# Designing a minibinder for a SpoVT-AbrB domain-containing protein

The surface this binder covers is largely hydrophobic: a long helical stretch rich in leucine and phenylalanine, an adjoining patch of strands, and polar groups along the edges. It belongs to a SpoVT-AbrB domain-containing protein from Chloroflexota.

Target sequence: MPFKIAESIPKFYGSVTVGERGQIAIPAEARRELDISPSDKLLAFGNIDAKALMFVKVEFMAEFLSAVQALIPHFEQALKTDVSESEKPAVEK

The binder has 91 residues and meets this surface with four helices.

Starting design: SEERKKILSVYHFWKNFGGPPPVKYVLEEVKKLFKGKDKEAQEKFIKSLEKELEKSLPKLAKKIEEKAKKKGISPFDLIQEIFEEILEKLQ

In silico complex, binder last:
């Protein structure tokens, strides 16, 4: 089984129908694979231009924000390197 | 690596939704998960994280905007270049 390929590709879980009160059922396979249980809370994020929603487990968002915090020094280092290189304009030839 | 996976998650979120995440709103929802005797300590930790991110992210955004303008590219393109550099270094 080519599990490497499946892990690299977004997973399609089928379609869902929106009910009269705006509800949807999360596909059973998605609930199993993403460990989504009854009473779990999800945060909804929207991309209005793409008309798309993304739902994320609240527990994941705490880890996500910690990752954002950890990224800041990496970004600052990358910006300093580029700034230092641009401060020394070499002969372009 | 676990660090690379976490950074990939941030990169994918940014590519789909652009800009910084809504830190305050997200952390308010995270705080609602805290219950029991540790609730107050956990809420203080989350508030500290919020304060640090709200201080640091605007400063970083300004540096990115200034650098992108100097390079003649969009801030989006500069952020993408930096993510790719970080991910290469982390394998």

All structures and outcomes here are computed rather than measured, with each verdict on binding reflecting how a structure predictor scores the interface. Each variant is built on the working design, the best so far, and compared with it. Changes always refer to the binder, and target residues are marked as such.

## P21V + L57Q + I64L

What happens when a loop proline becomes valine and helix 3 takes a glutamine and a leucine?

Result: The modelled interface deteriorates sharply. P21 normally rests against target F64 and L65, L57 against target V68 and I72, and I64 against target F75 and L79. The variant cannot be placed reliably, perhaps because polar glutamine suits its greasy site poorly or the loop loses rigidity.

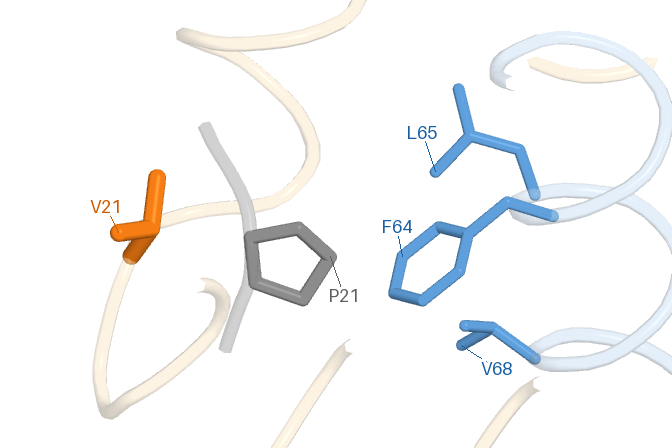
P21V laid onto the earlier pose near target F64, L65 and V68, with the old side chain gray, the new one orange and target residues blue. These views use one predicted model apiece and draw its polar contacts as dashes; the discussion ignores those that don't recur across predictions.

## E29H + L53I + K67E

How does the binder respond to altering two charges and swapping leucine for isoleucine?

Result: This variant is expected to be a weaker binder. In the working design, E29 forms a salt bridge with target K41, L53 meets target L65 and Q69, and K67 lies along target L79, D82 and V83. No dependable pose emerges, but losing the bridge and placing glutamate near an aspartate could both hurt.

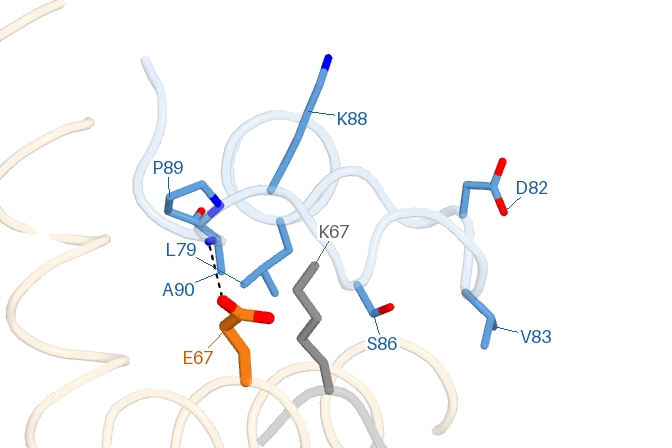
K67E with target L79, D82, V83 and nearby residues.

## L33F + S56T + I64V

What comes of a ring on helix 2 and two small branched residues on helix 3?

Result: The score is about level, so the working design stays. F33 takes over leucine's contacts with target V58 and E59. T56 only grazes target I72, and V64 keeps target L79 but loses target F75. New contacts elsewhere, including binder L90 with target H74, may offset the losses.

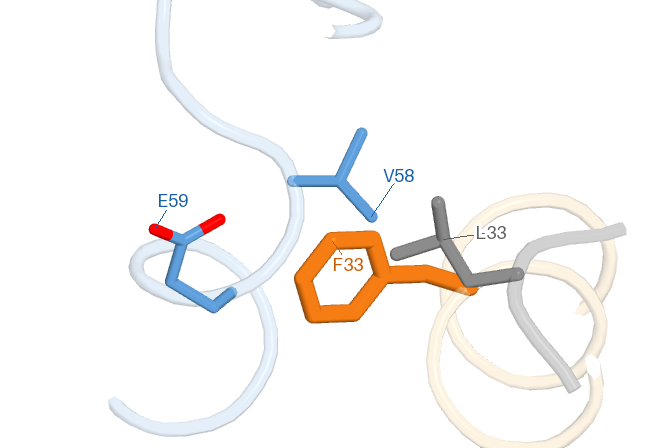
L33F beside target V58 and E59.

## F13K + L57M + K67I

Does it matter if helix 1 trades a ring for lysine while helix 3 takes methionine and isoleucine?

Result: The variant is far inferior by the score, and its placement is uncertain. The original F13 spans target F45, M54 and F64, linking the strands to the helical surface. Burying a charge there is the likeliest cost, though altered packing at positions 57 and 67 could contribute.

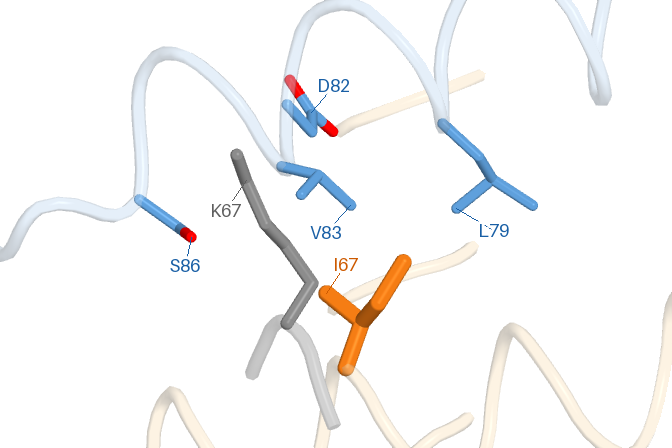
K67I near target L79, D82, V83 and S86.

## E52Q + L60K + K70F

What follows from rearranging the charges along helix 3?

Result: The modelled interface deteriorates. Beforehand, E52 hydrogen-bonds to target Q69, L60 leans on target F75, and K70 has no lasting partner. The new contacts cannot be read with confidence. Since glutamine can still hydrogen-bond, lysine at the hydrophobic position 60 seems the more probable cause.

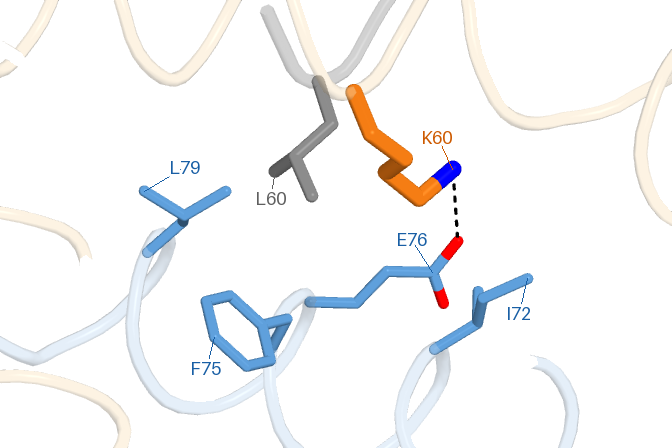
L60K among target I72, F75, E76 and L79.

## N16P + K67V + I86D

How do proline in helix 1, valine in helix 3 and aspartate in helix 4 fare together?

Result: A much weaker binder is expected, with no trustworthy pose. In the working design, N16 makes a backbone hydrogen bond to target N47, and I86 sits among target L71, H74 and F75. Proline may distort its helix, while aspartate is costly to bury. Valine may also reach less far than K67 does toward the target.

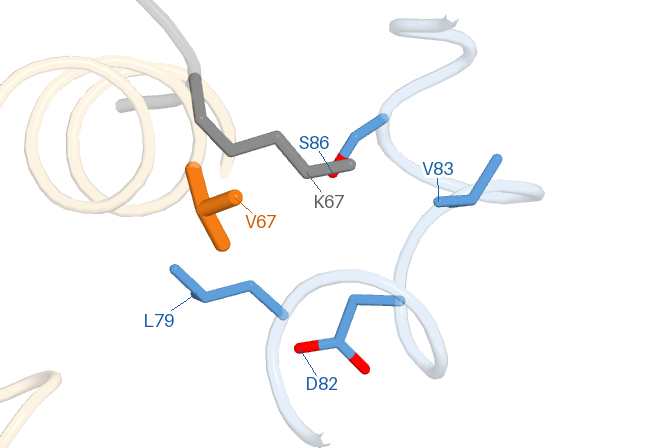
K67V alongside target L79, D82, V83 and S86.

## E29S + I64T + I82L

What do two small hydroxyl side chains and a leucine on helix 4 do?

Result: By the score, this variant is inferior. S29 still touches target L43 but cannot form the salt bridge to target K41. T64 loses target F75 and only skims target L79. L82 retains isoleucine's partners, target F75, A78 and L79, which suggests the cost lies with the other two changes.

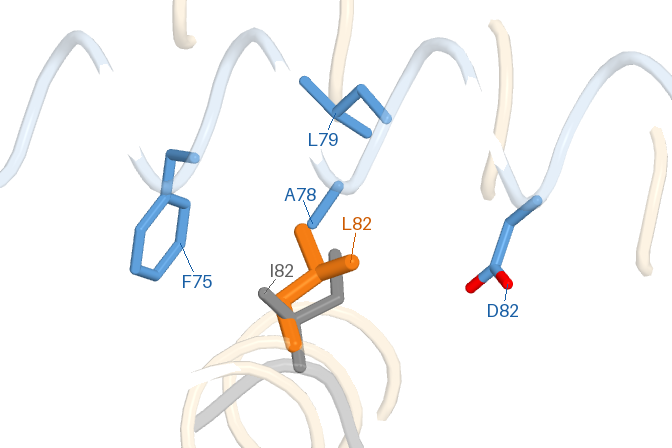
I82L against target F75, A78, L79 and D82.

## E3F + L33F + F83A

What if two phenylalanines are added and another is removed?

Result: Predicted binding is essentially unchanged, and the changes are set aside. F3 exchanges a hydrogen bond to target H74 for packing against target A70 and H74, and F33 again matches leucine's contacts. A83 gives up target L71 and most contact with target F75. Either that ring is dispensable or the other changes compensate.

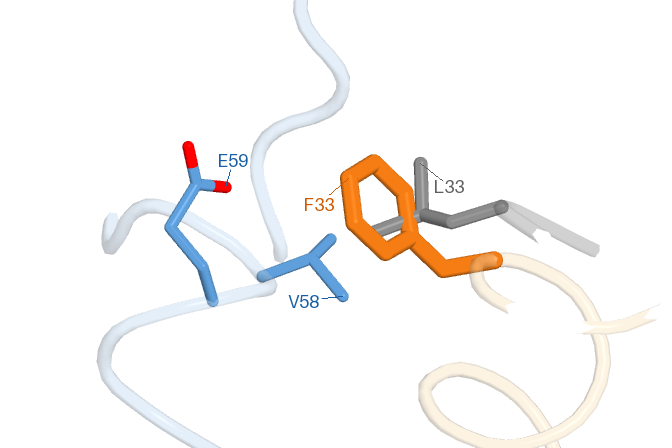
L33F next to target V58 and E59.

## F17L + P20F + I82L

How does the design fare with leucines at 17 and 82 and phenylalanine in the first loop?

Result: The modelled interface improves, and this becomes the working design. L17 keeps target F45 and M54 and makes a backbone hydrogen bond to target N47, as N16 loses its own. F20 brushes target F64 and L71, where proline had no steady contact, and L82 keeps the same partners.

The binder shifts, bringing F13 onto target V56. A smaller residue at 17 may let helix 1 settle against the strands, but no change is tested alone.

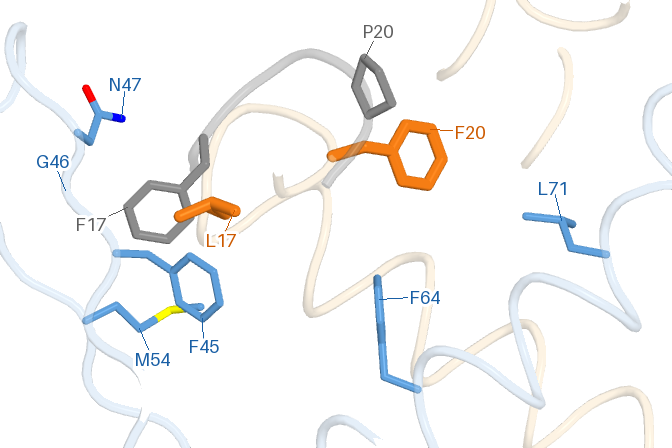
F17L + P20F with target F45, G46, N47, M54, F64 and L71.

## S9I + V30L + S56A

What is the effect of making two serines nonpolar and lengthening a valine?

Result: The modelled interface holds about steady, so nothing is carried forward. I9 finds target F60, L30 adds target V58 to its contacts with target M61 and A62, and A56 stays on target I72. As the pose shifts, binder I7 and L33 each lose contact with a neighbor, possibly cancelling the gains.

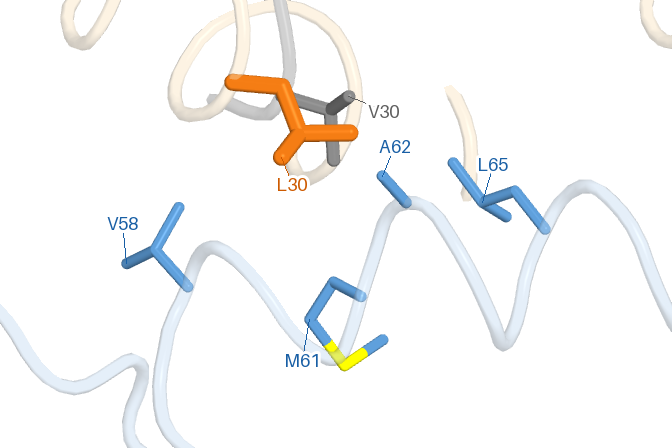
V30L amid target V58, M61, A62 and L65.

## L8Y + K71R + F83H

Where do tyrosine, arginine and histidine on three different helices leave the design?

Result: It is expected to be a weaker binder. Y8 just reaches target F3, and R71 replaces a glancing contact with target E87 by a salt bridge to target D82. H83 meets target L71 and F75, as phenylalanine did. These contacts do not explain the decline, though histidine's polarity may be unwelcome there.

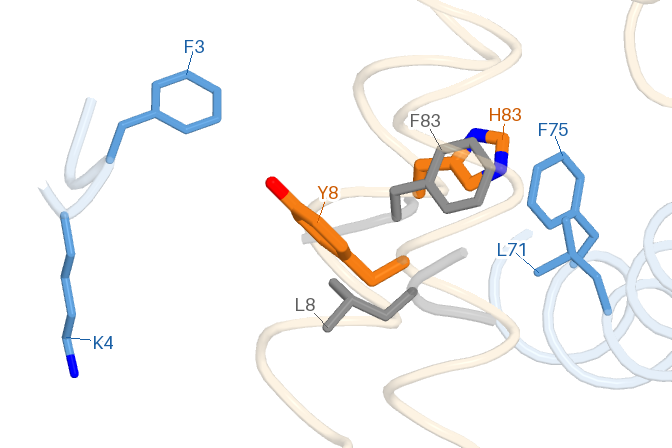
F83H + L8Y with target F3, K4, L71 and F75.

## I7K + Y11R + K71E

What happens with two positive charges on helix 1 and a charge reversal on helix 3?

Result: The variant is greatly inferior by the score, and the prediction settles on no clear pose. Of the replaced residues, only I7 packs firmly, against target L71 and H74. A charge at that site is a plausible cause, although the other changes might disturb the binder itself.

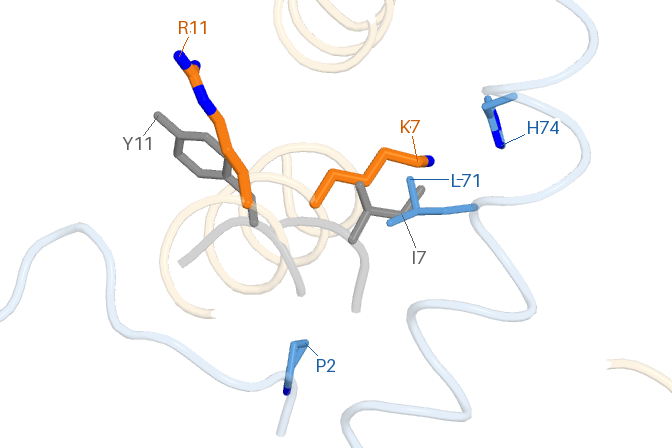
I7K + Y11R near target P2, L71 and H74.

## S9I + V23F + F34Y

How does enlarging three side chains on helices 1 and 2 play out?

Result: The variant is expected to be a stronger binder, and all three changes join the working design. Unlike serine, I9 engages target F60, E63 and F64. F23 spreads over target F64, L65 and V68, where valine scarcely reached target L65. Y34 makes a faint new contact with target A62.

The ring at 23 plausibly fills spare hydrophobic space. S9I appeared earlier without a net gain, but the credit cannot be firmly divided.

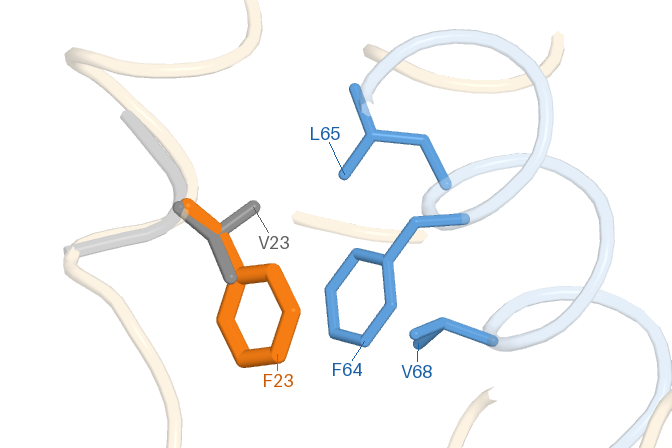
V23F against target F64, L65 and V68.

## K6T + H12Y + L82P

What results from threonine and tyrosine on helix 1, with proline in helix 4?

Result: The modelled interface deteriorates severely. In the working design, K6 touches target A67, H12 meets target F3 and I5, and L82 nestles against target F75, A78 and L79. The variant has no reliable placement. Proline, lacking a backbone amide hydrogen, probably disrupts helix 4 and its packing.

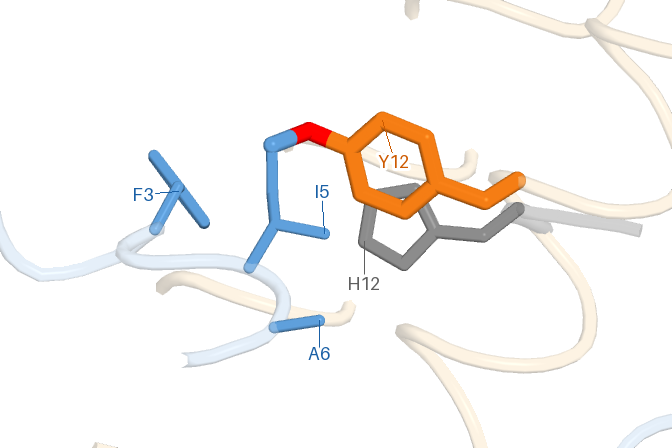
H12Y beside target F3, I5 and A6.

## F45H + S48T + L57M

How does helix 3 respond to three replacements of broadly similar size?

Result: The score hardly moves, and the working design stands. H45 has less contact with target S66 than phenylalanine had, and M57 keeps target I72 but loses target V68. The hydrogen bond to target Q69 passes from binder S48 to E52, which may help preserve the balance.

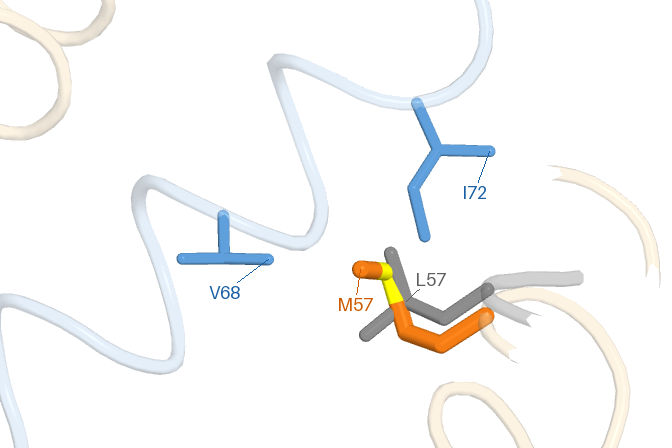
L57M next to target V68 and I72.

## L17F + K32F + L49K

What if phenylalanine returns to 17, another appears at 32, and lysine takes position 49?

Result: This combination is inferior by the score. F17 keeps target F45 and M54 but lacks the backbone hydrogen bond to target N47. F32 removes a like charge near target K41, yet hardly touches it. K49 gains hydrogen bonds to target S66 and Q69 while losing target L65. The pose shifts, and the new polar contacts apparently fail to repay the losses.

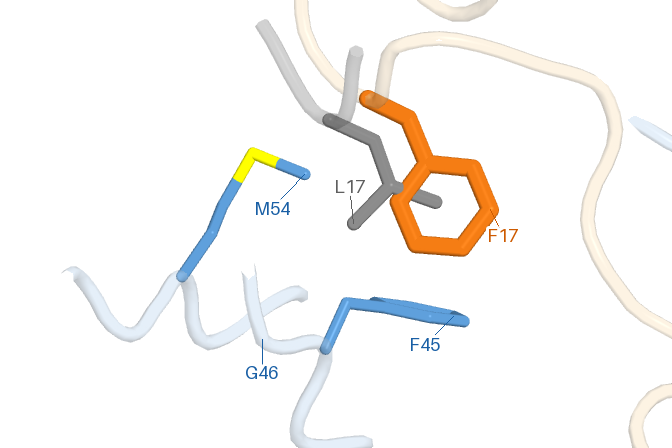
L17F near target F45, G46 and M54.

## L27F + F45H + I86T

What does a larger residue on helix 2 do alongside two more polar ones on helices 3 and 4?

Result: The variant is superior by the score and becomes the working design. F27 keeps leucine's partner, target L65. H45 eases away from target S66, and T86 retains target H74 but loses target F75.

These local contacts do not explain the gain. It may come from a shift in pose, in which binder K63 forms a salt bridge to target E76, while L53 packs against target Q69 and E52 replaces S48 in hydrogen-bonding to it.

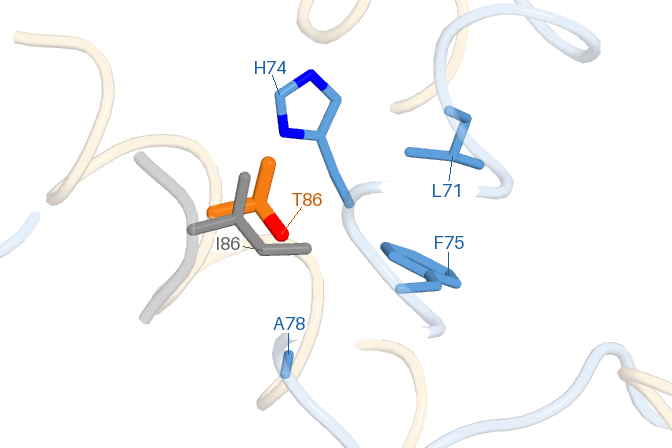
I86T among target L71, H74, F75 and A78.

## V30G + L78F + L82I

How does glycine in helix 2 combine with two hydrophobic swaps in helix 4?

Result: The variant is expected to be a far weaker binder. G30 loses valine's packing against target M61, A62 and L65. F78 picks up target L79 as I82 lets it go. The binder shifts, and the salt bridge from E29 to target K41 breaks. Glycine is the leading suspect, since it can leave a cavity and loosen a helix.

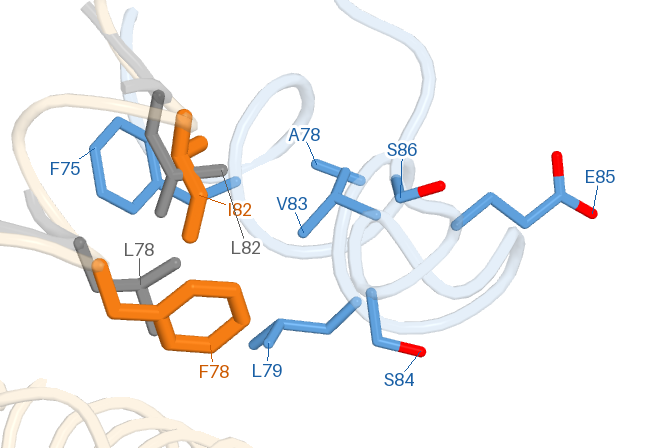
L82I + L78F with target F75, A78, L79 and nearby residues.

## The final design

The best design overall carries S9I + F17L + P20F + V23F + L27F + F34Y + F45H + I82L + I86T. It is far superior to the start by the score, and its interface is predicted with confidence.

Final sequence: SEERKKILIVYHFWKNLGGFPPFKYVFEEVKKLYKGKDKEAQEKHIKSLEKELEKSLPKLAKKIEEKAKKKGISPFDLIQELFEETLEKLQ

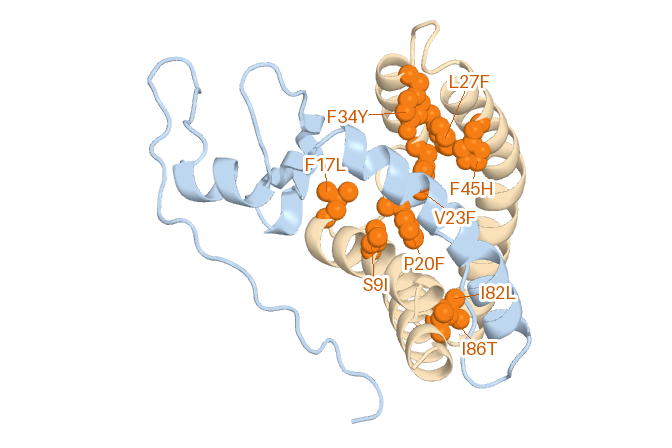
The whole final complex, with the target pale blue, the binder pale orange and side chains that differ from the start as orange spheres.

## What this target wants from a binder

The predictions favor continuous hydrophobic cover. Binder F13 and L17 lie over target F45 and M54, with L17 also making a backbone hydrogen bond to target N47. Along the target helix from F60 to V68, the favored arrangement combines aliphatic residues at binder positions 9, 10, 26, 30 and 49 with aromatic rings at 23 and 27. Farther along, nonpolar side chains at binder positions 7, 57, 60, 79, 82 and 83 cover target L71, I72, F75 and L79.

At the edges, the predictions favor matched polar partners: binder E29 with target K41, binder E52 with target Q69, and binder K63 with target E76. Binder positions 33 and 56 appear tolerant, and 86 accommodates a neutral threonine.

Variants fare poorly when they put charges at binder positions 7, 13, 49, 60 or 86, proline at 16 or 82, or glycine at 30, or when they give up the glutamate at 29. Because the changes come in groups, each warning is an inference. Extra contacts alone do not ensure improvement, and the predictions favor intact helices with well-fitted nonpolar side chains in the center and charges kept to the rim.